# A nanobody against a glutathione-dependent formaldehyde-activating protein

This site on the glutathione-dependent formaldehyde-activating protein from Alphaproteobacteria posed a mixed chemical problem. Its strands and loops placed several glutamates and an arginine among a phenylalanine, a valine and a proline, so a binder had to cover small nonpolar patches without stranding the charges beside them. All structures and binding outcomes here are computational estimates, and none was measured.

Target sequence, possibly a single domain of the protein: MVRKGGCQCGQIRFEIVGELGQASICHCRMCQKAYGNFFAPLVSIKAGTLKWTKAEPSRFESSNFVRRGFCEKCGTPLTYESPESTSISISAFDHPENIEPIIQYGVEARLSYLGNLKDWPEHRTSDFFEEAPYLKNMASFQHPDED

Starting nanobody (VHH): QVQLVESGGGPVEAGGSLRLSCAASGRISDEVIYAWFRQAPGKEREFLSVLNPDGELFSIADSVKGRFTMSRDPAKITVYLQMNGLKPEDTAVYYCAARRKKGILGYPDPGAYDDWGQGTQVTVSS

Computed backbone of the complex, before any changes:
Amino acid sequence: MVRKGGCQCGQIRFEIVGELGQASICHCRMCQKAYGNFFAPLVSIKAGTLKWTKAEPSRFESSNFVRRGFCEKCGTPLTYESPESTSISISAFDHPENIEPIIQYGVEARLSYLGNLKDWPEHRTSDFFEEAPYLKNMASFQHPDED
Amino acid sequence: QVQLVESGGGPVEAGGSLRLSCAASGRISDEVIYAWFRQAPGKEREFLSVLNPDGELFSIADSVKGRFTMSRDPAKITVYLQMNGLKPEDTAVYYCAARRKKGILGYPDPGAYDDWGQGTQVTVSS
Repeated sequence: MVRKGGCQCGQIRFEIVGELGQASICHCRMCQKAYGNFFAPLVSIKAGTLKWTKAEPSRFESSNFVRRGFCEKCGTPLTYESPESTSISISAFDHPENIEPIIQYGVEARLSYLGNLKDWPEHRTSDFFEEAPYLKNMASFQHPDED
Repeated sequence: QVQLVESGGGPVEAGGSLRLSCAASGRISDEVIYAWFRQAPGKEREFLSVLNPDGELFSIADSVKGRFTMSRDPAKITVYLQMNGLKPEDTAVYYCAARRKKGILGYPDPGAYDDWGQGTQVTVSS
């Protein structure tokens, strides 16, 4: 089985050939900041299954244990790496809906209001076309979810 | 255990280059990672660089970034440290180290490594 993904602008692309490792959610503060998000959705990559098919990520050393890969052009966070292992952001895959997290880490830093997500008012983008008509003409510049 | 033997040290003039070699033998698995450290007289061992198990450079210390590079031969038995633009402050004993499995210490910590070579002296003159 071959799974593909990359950054928003398409400068960085990857392929995974074979089975994925465990998918998870990490709530720690470093993951929150690195992903600009409430948490980081990650999947472990088995040795020898990853190939960068375009540019590789840029990296910064996040701690004495890990470095983190990202696209320096568009900012997409992509990897969580130790010398021995790599995990990839689930949201960077072309089909993230097929990669379900099964465990959570760093729950001491989990933002408590996440439990209320389903209770918050919901809107579709089209609900605002009268107030913000420019939304009808917005064109995405993102790389498609395919090669 | 992994046995490590460094070679390639010696005297060199400032601005010069050296390539250090580290021959690895013994119980070598695909999970072993290798690092270079150095120790100047009267100082603690300083982390320089580490490879991932695939032989790609994972990290290199800011003090030598742009001047030093680390690599491994395709047979995975020799690790190299290419040193360019050498300065008198690079004078030290250079050590190759191996970590056979993850532990509780981070990769820049000398304590994270299970096996060490005897070291090779590099002396940079003005």

Residues are numbered sequentially along each chain, with no antibody numbering scheme. In the starting model, the binder's CDR2 lay against the target's R67 and E81 to E84, while CDR3 reached target E61, N64, F65, P83 and E84. CDR1 touched target P83 and E84. Each step made mutations in the incumbent, the best design up to that point, and was compared with it.

## The binder loops around target P83

Step 1 made F58Y in CDR2, and the variant ranked far worse. The binder's F58 had rested against target R67, E81, S82 and P83, with a backbone hydrogen bond to R67. With tyrosine, the complex could not be modelled with confidence. The added hydroxyl may have lacked room or a partner there. The starting design remained the incumbent.

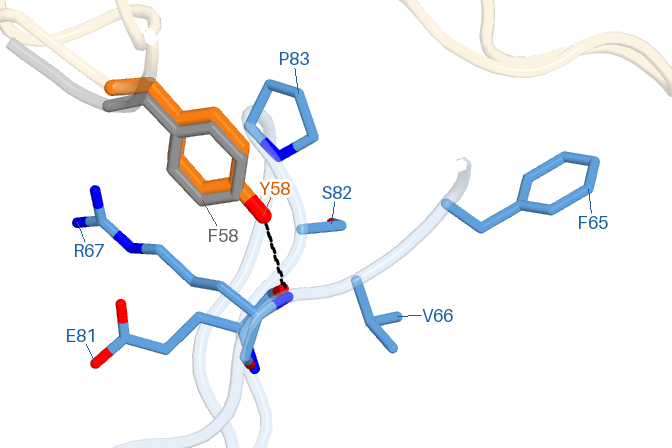
F58Y beside target R67, E81, S82 and P83, with the old side chain in gray, the new one in orange and target residues in blue. Here and below, any dashes link polar atoms that lie close in one sampled model; a bond that most other predictions lack is treated as absent in the text.

In step 2, I104D+Y107W in CDR3 gave a better predicted binder. Y107 had hydrogen-bonded to target E61 and lain against N64, F65 and P83. Tryptophan traded that bond for packing on E61, reached V66 as well, and kept the backbone-to-backbone hydrogen bond with target N64. Binder position 104 only grazed target F65 before and after, and the binder's L57 lost its backbone bond to target R67. The broader ring was a plausible source of the gain, though it was not tested alone. Both mutations were carried forward.

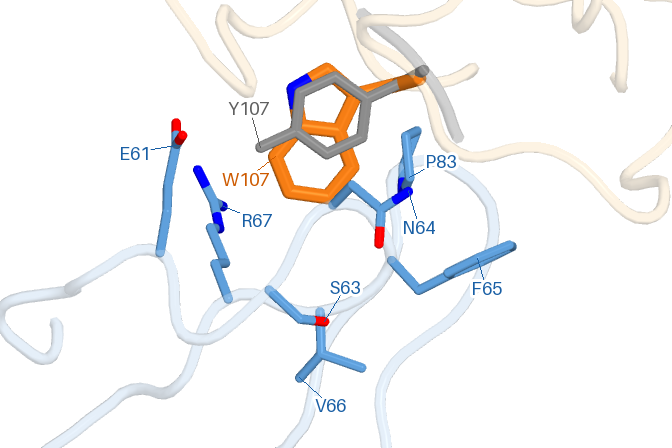
Y107W among target E61, N64, F65, V66 and P83.

E31K+P53M+L105F, in step 3, was predicted to improve binding. Binder position 31 in CDR1 had no lasting target contact with either charge. In CDR2, M53 kept the proline's contact with target E84 and added a backbone-to-backbone hydrogen bond with P83, perhaps because methionine has the amide hydrogen that proline lacks. In CDR3, F105 settled against target P83, whereas leucine had only brushed F65. The binder's G103 gained a backbone bond to target E84 as K102 lost contact with that residue. The three mutations entered the incumbent together, their separate contributions unknown.

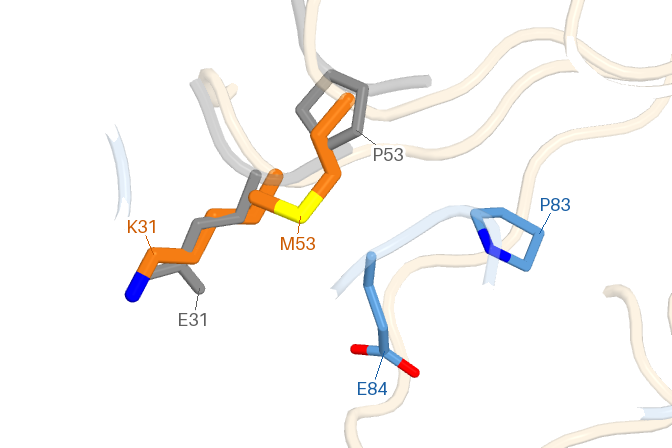
P53M and E31K, shown with target P83 and E84.

## CDR3 and its CDR2 neighbours

Step 4 tried D104N+P108L, which was predicted to be harmless, ranking about level with the incumbent. Asparagine skimmed target F65 just as aspartate had, and L108 gave up the proline's contact with target N64. The binder's K102 returned to target E84, while G103 lost its bond to E84 and F105 left P83. These peripheral contacts seemed exchangeable at little cost. Neither mutation was kept.

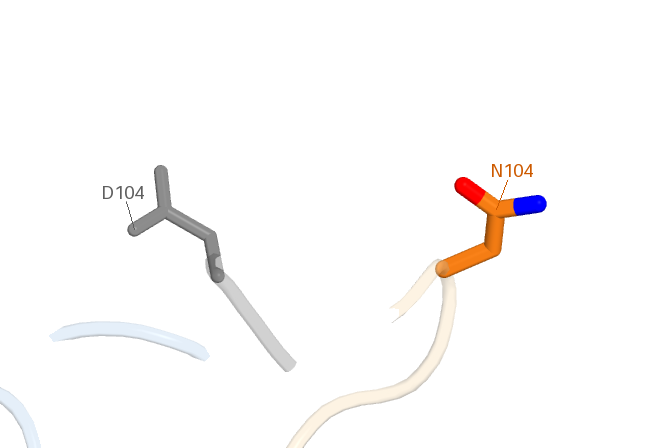
D104N, with the old binder laid onto the new pose and no target residue near enough to be drawn.

With F58L+F105N, step 5 produced a poorer predicted binder. L58 held the backbone bond to target R67 and still touched R67, S82 and P83, but no longer reached E81. N105 left target P83 and only grazed F65. Elsewhere in the binder, L57 regained its bond to target R67 and K102 its contact with E84, while G103 lost its bond to E84. Replacing two rings with smaller side chains probably thinned the packing, and the incumbent stood.

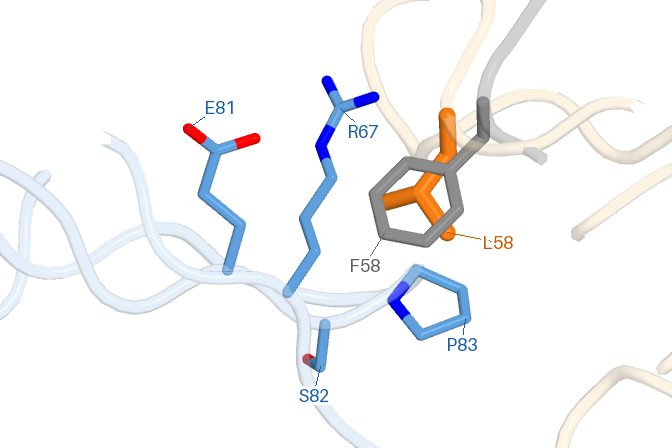
F58L next to target R67, E81, S82 and P83.

Step 6 combined F58L+G106H and was predicted to bind far worse. No reliable pose emerged. Besides removing the ring that lay over target R67 and P83, it put a bulky side chain on a CDR3 glycine that had only lightly touched target N64 and F65. Either change could have contributed, and both were discarded.

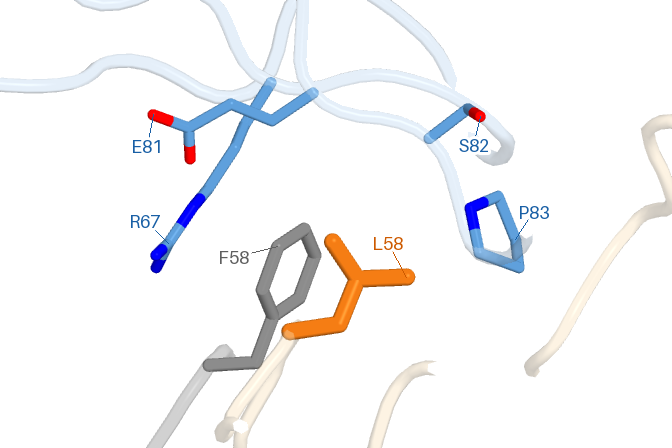
The F58L mutation with target R67, E81, S82 and P83.

G103L+G106W ranked far worse in step 7 and was dropped. The binder's G103 had offered a backbone bond to target E84, and G106 had sat at the edge of target N64 and F65. The variant's placement was uncertain. Glycine permits backbone angles that other residues resist, so losing two may have distorted CDR3.

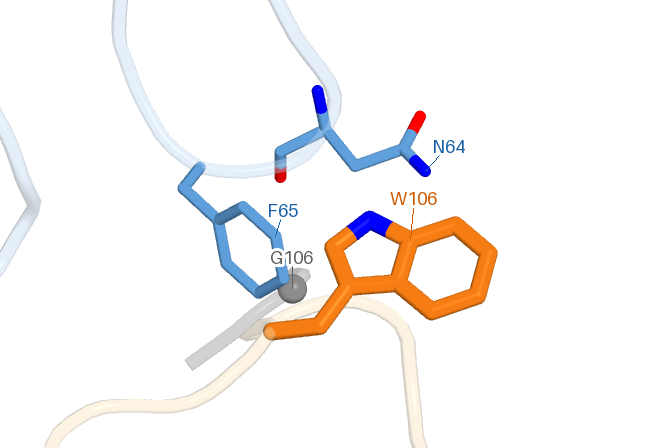
G106W near target N64 and F65.

Step 8, S59L+G106S, was predicted to impair binding severely. The binder's S59 in CDR2 had hydrogen-bonded to target E61, which a leucine side chain cannot do. Even serine at 106 might have strained the loop beside target N64 and F65, but without a dependable model the two effects could not be separated. The incumbent was unchanged.

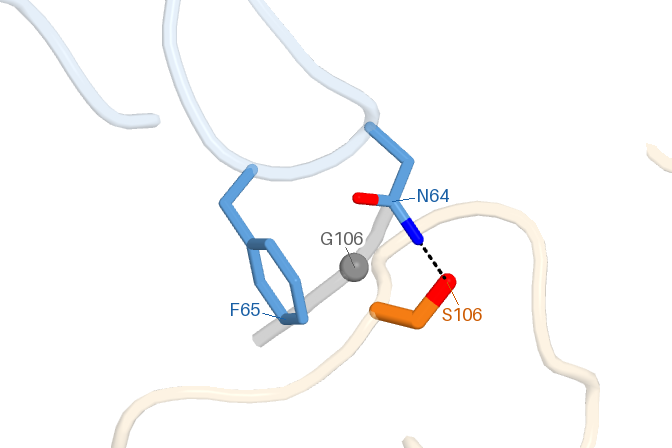
G106S alongside target N64 and F65.

In step 9, F58P+F105L made a far poorer predicted binder, with no trustworthy pose, and was set aside. Both phenylalanines had touched target P83. Proline at 58 removed a broad ring and constrained a backbone that had bonded to target R67. It was the likelier cause, since earlier designs had docked with leucine at 105.

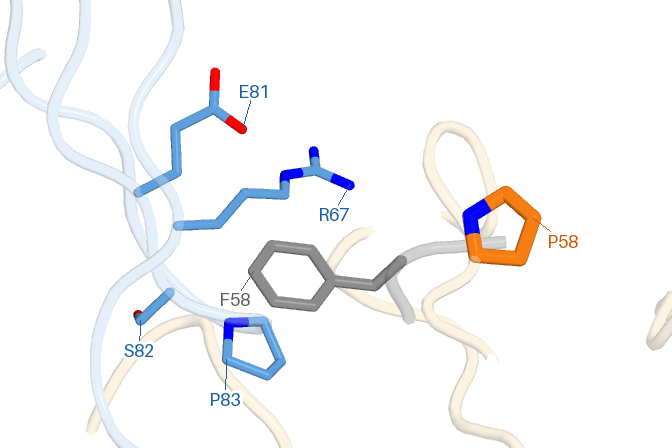
F58P laid onto the earlier design's pose, with target R67, E81, S82 and P83.

## CDR1 and the aromatic contacts

Step 10 made the single CDR1 mutation I33V, which was predicted to be helpful. In the incumbent, isoleucine had touched target P83, whereas valine touched both P83 and E84. Being one carbon smaller, it may have let that target loop sit closer. The gain came despite the binder's G103 losing its bond to target E84 and F105 losing contact with P83, again suggesting that those were dispensable. This design became the incumbent.

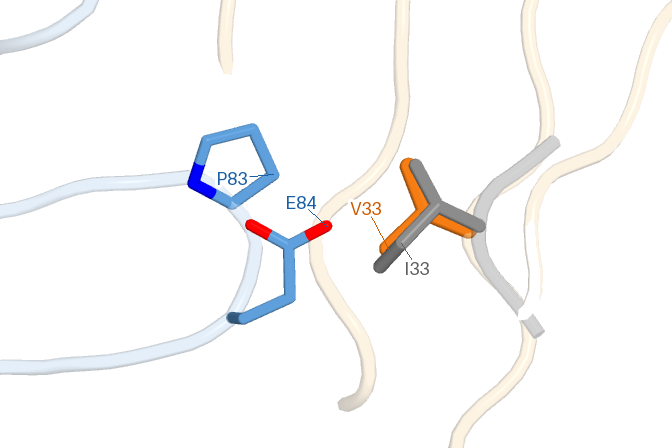
I33V against target P83 and E84.

F58N+D104E followed in step 11 and ranked far worse. Asparagine put a small polar group where the ring had spanned target R67, E81, S82 and P83, and the binder could no longer be placed with confidence. The lost ring seemed more important than lengthening D104, which had hardly touched target F65. Neither mutation was retained.

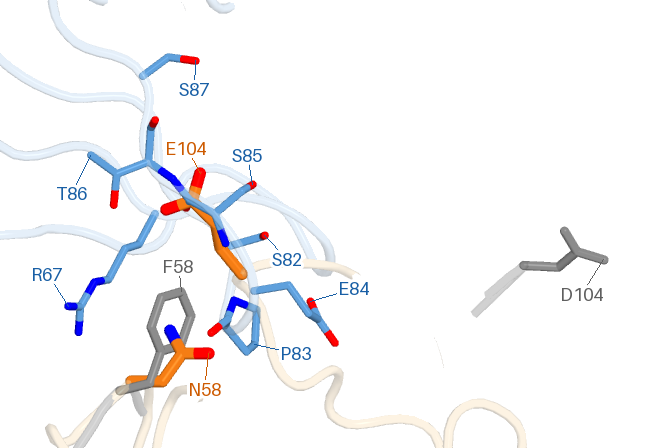
F58N and D104E laid onto the earlier design's pose, with target residues including R67, S82, P83 and E84.

Step 12 tested F58L alone, and it was predicted to bind far worse. Leucine had held a pose in step 5, on a different background, but here no credible complex formed. Hydrophobicity alone was evidently insufficient, and the surface from target R67 to P83 seemed to need the reach and flat face of phenylalanine. F58 stayed.

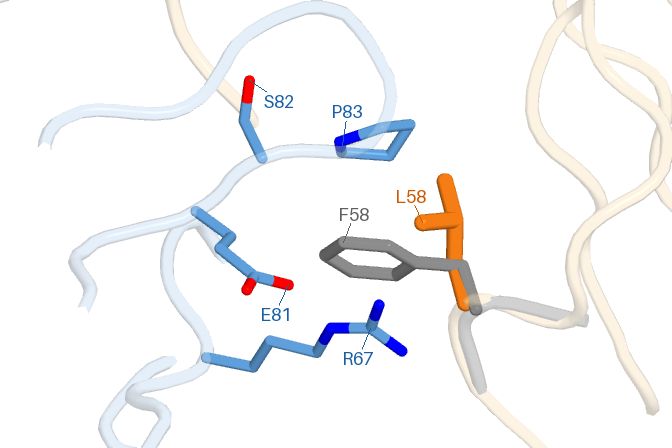
F58L laid onto the earlier design's pose beside target R67, E81, S82 and P83.

In step 13, W107Y+P108L was predicted to be very harmful. Tyrosine restored the hydrogen bond to target E61 in place of tryptophan's packing there, and kept the backbone bond to N64 and the contacts with N64, F65, V66 and P83. L108 touched target N64 as proline had. So similar a set of contacts did not explain the size of the drop. P108L had been tolerated in step 4, which pointed tentatively to the smaller ring. The incumbent held.

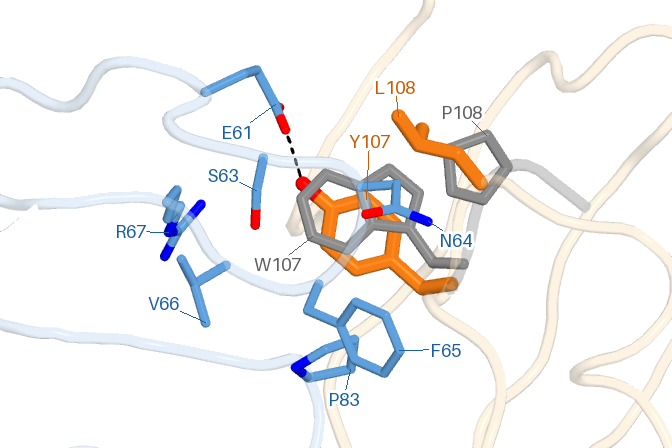
W107Y and P108L with target E61, N64, F65, V66 and P83.

Step 14 introduced F58R+K101G, a far poorer predicted binder that lacked a reliable pose. Arginine replaced the ring with a flexible positive side chain close to target R67. Glycine may also have loosened CDR3, although the binder's K101 had made only glancing contact with target E84. The pair was not adopted.

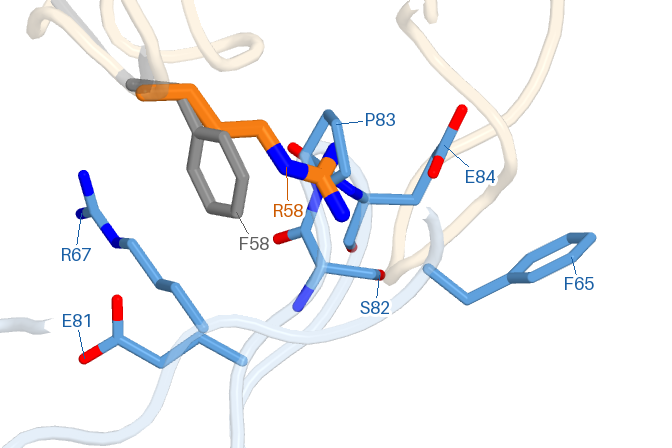
F58R laid onto the earlier design's pose, near target R67, E81, S82 and P83.

## Contacts with target E61 and E84

S59G+W107N, step 15, was predicted to impair binding greatly. It removed both the serine hydroxyl that had bonded to target E61 and the large ring that had covered E61, N64, F65, V66 and P83. The resulting complex was uncertain, plausibly because little remained to hold that side of the site. Both mutations were dropped.

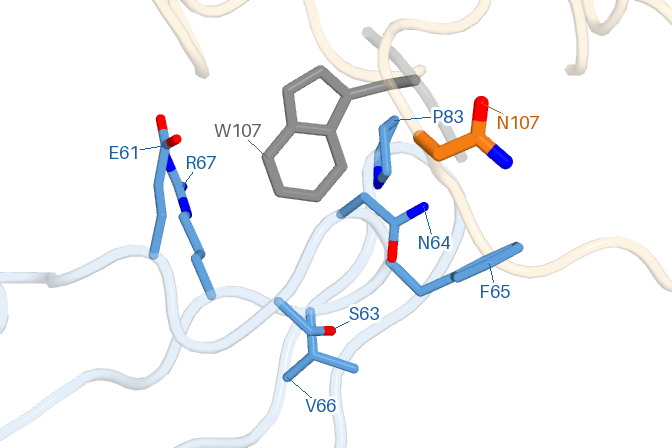
W107N laid onto the earlier design's pose among target E61, N64, F65, V66 and P83.

Step 16 made V33A+N52L+R99N and ranked far worse. In the incumbent, V33 had touched target P83 and E84, N52 in CDR2 had rested on P83, and R99 in CDR3 had formed a salt bridge with E84. Changing all three disturbed shape and charge pairing around one target loop, and no convincing pose remained. No single mutation could be blamed, and none was kept.

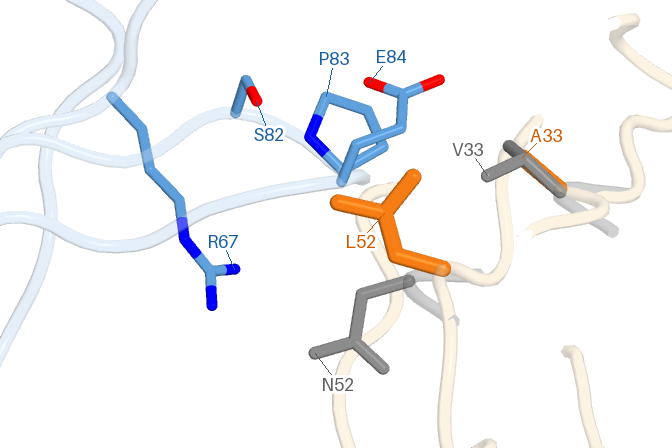
N52L and V33A laid onto the earlier design's pose, with target R67, S82, P83 and E84.

In step 17, S59H alone was predicted to bind far worse. Histidine preserved the hydrogen bond to target E61 and also packed against it, while the binder's V50 gained contact with target P83, and F105 with P83 and E84. These added contacts did not account for the outcome, though the larger side chain may have shifted the fit. Serine was retained.

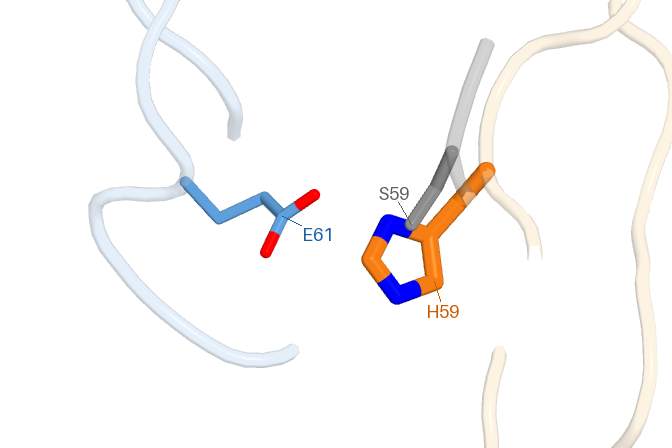
S59H beside target E61.

Step 18, S59H+G106E, gave a far poorer predicted binder and was not kept. It added a carboxylate at the glycine bordering target N64 and F65, in an already acidic site, and the pose became unreliable. Since S59H had ranked far worse by itself, the effect of G106E remained unclear.

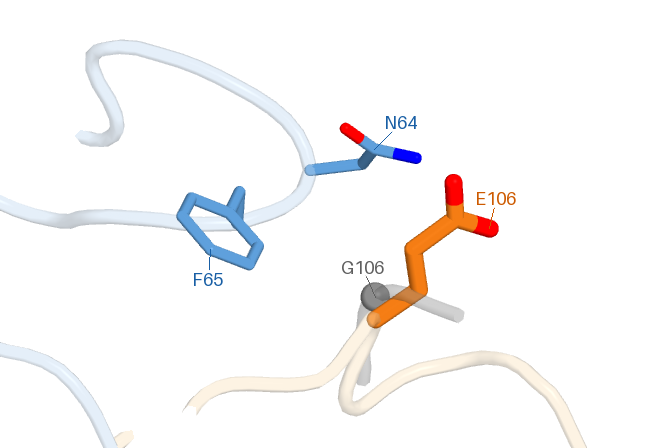
G106E near target N64 and F65.

## The resulting interface

The best design came from step 10 and carried E31K+I33V+P53M+I104D+L105F+Y107W. It ranked far better than the start, and its interface was predicted with confidence.

Final sequence: QVQLVESGGGPVEAGGSLRLSCAASGRISDKVVYAWFRQAPGKEREFLSVLNMDGELFSIADSVKGRFTMSRDPAKITVYLQMNGLKPEDTAVYYCAARRKKGDFGWPDPGAYDDWGQGTQVTVSS

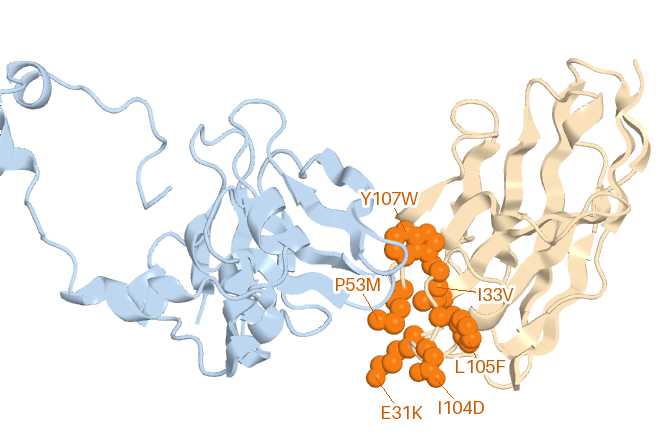
The whole final complex, with the target in pale blue, the binder in pale orange and the side chains that differ from the start as orange spheres.

The predictions favored two aromatic anchors on the binder: phenylalanine at 58, against target R67 and E81 to P83, and tryptophan at 107, across target E61, N64 to V66 and P83. Each also made a backbone hydrogen bond. Around target P83 and E84, they favored compact valine at 33, accompanied by N52, the backbone bond from M53 and the R99 salt bridge, although those three were never tested singly. Target E61 was best served by a small hydrogen-bonding serine at 59. The binder's E56 still lay near the target's E56, a like-charge pairing that no step examined.

The predictions argued against replacing F58, even with tyrosine or leucine, and against enlarging S59 or shrinking W107. Every variant lacking G106 also ranked far worse, though each carried another mutation. Extra contacts alone did not ensure better predicted binding, and the models appeared to favor well-fitted rings with small residues beside them.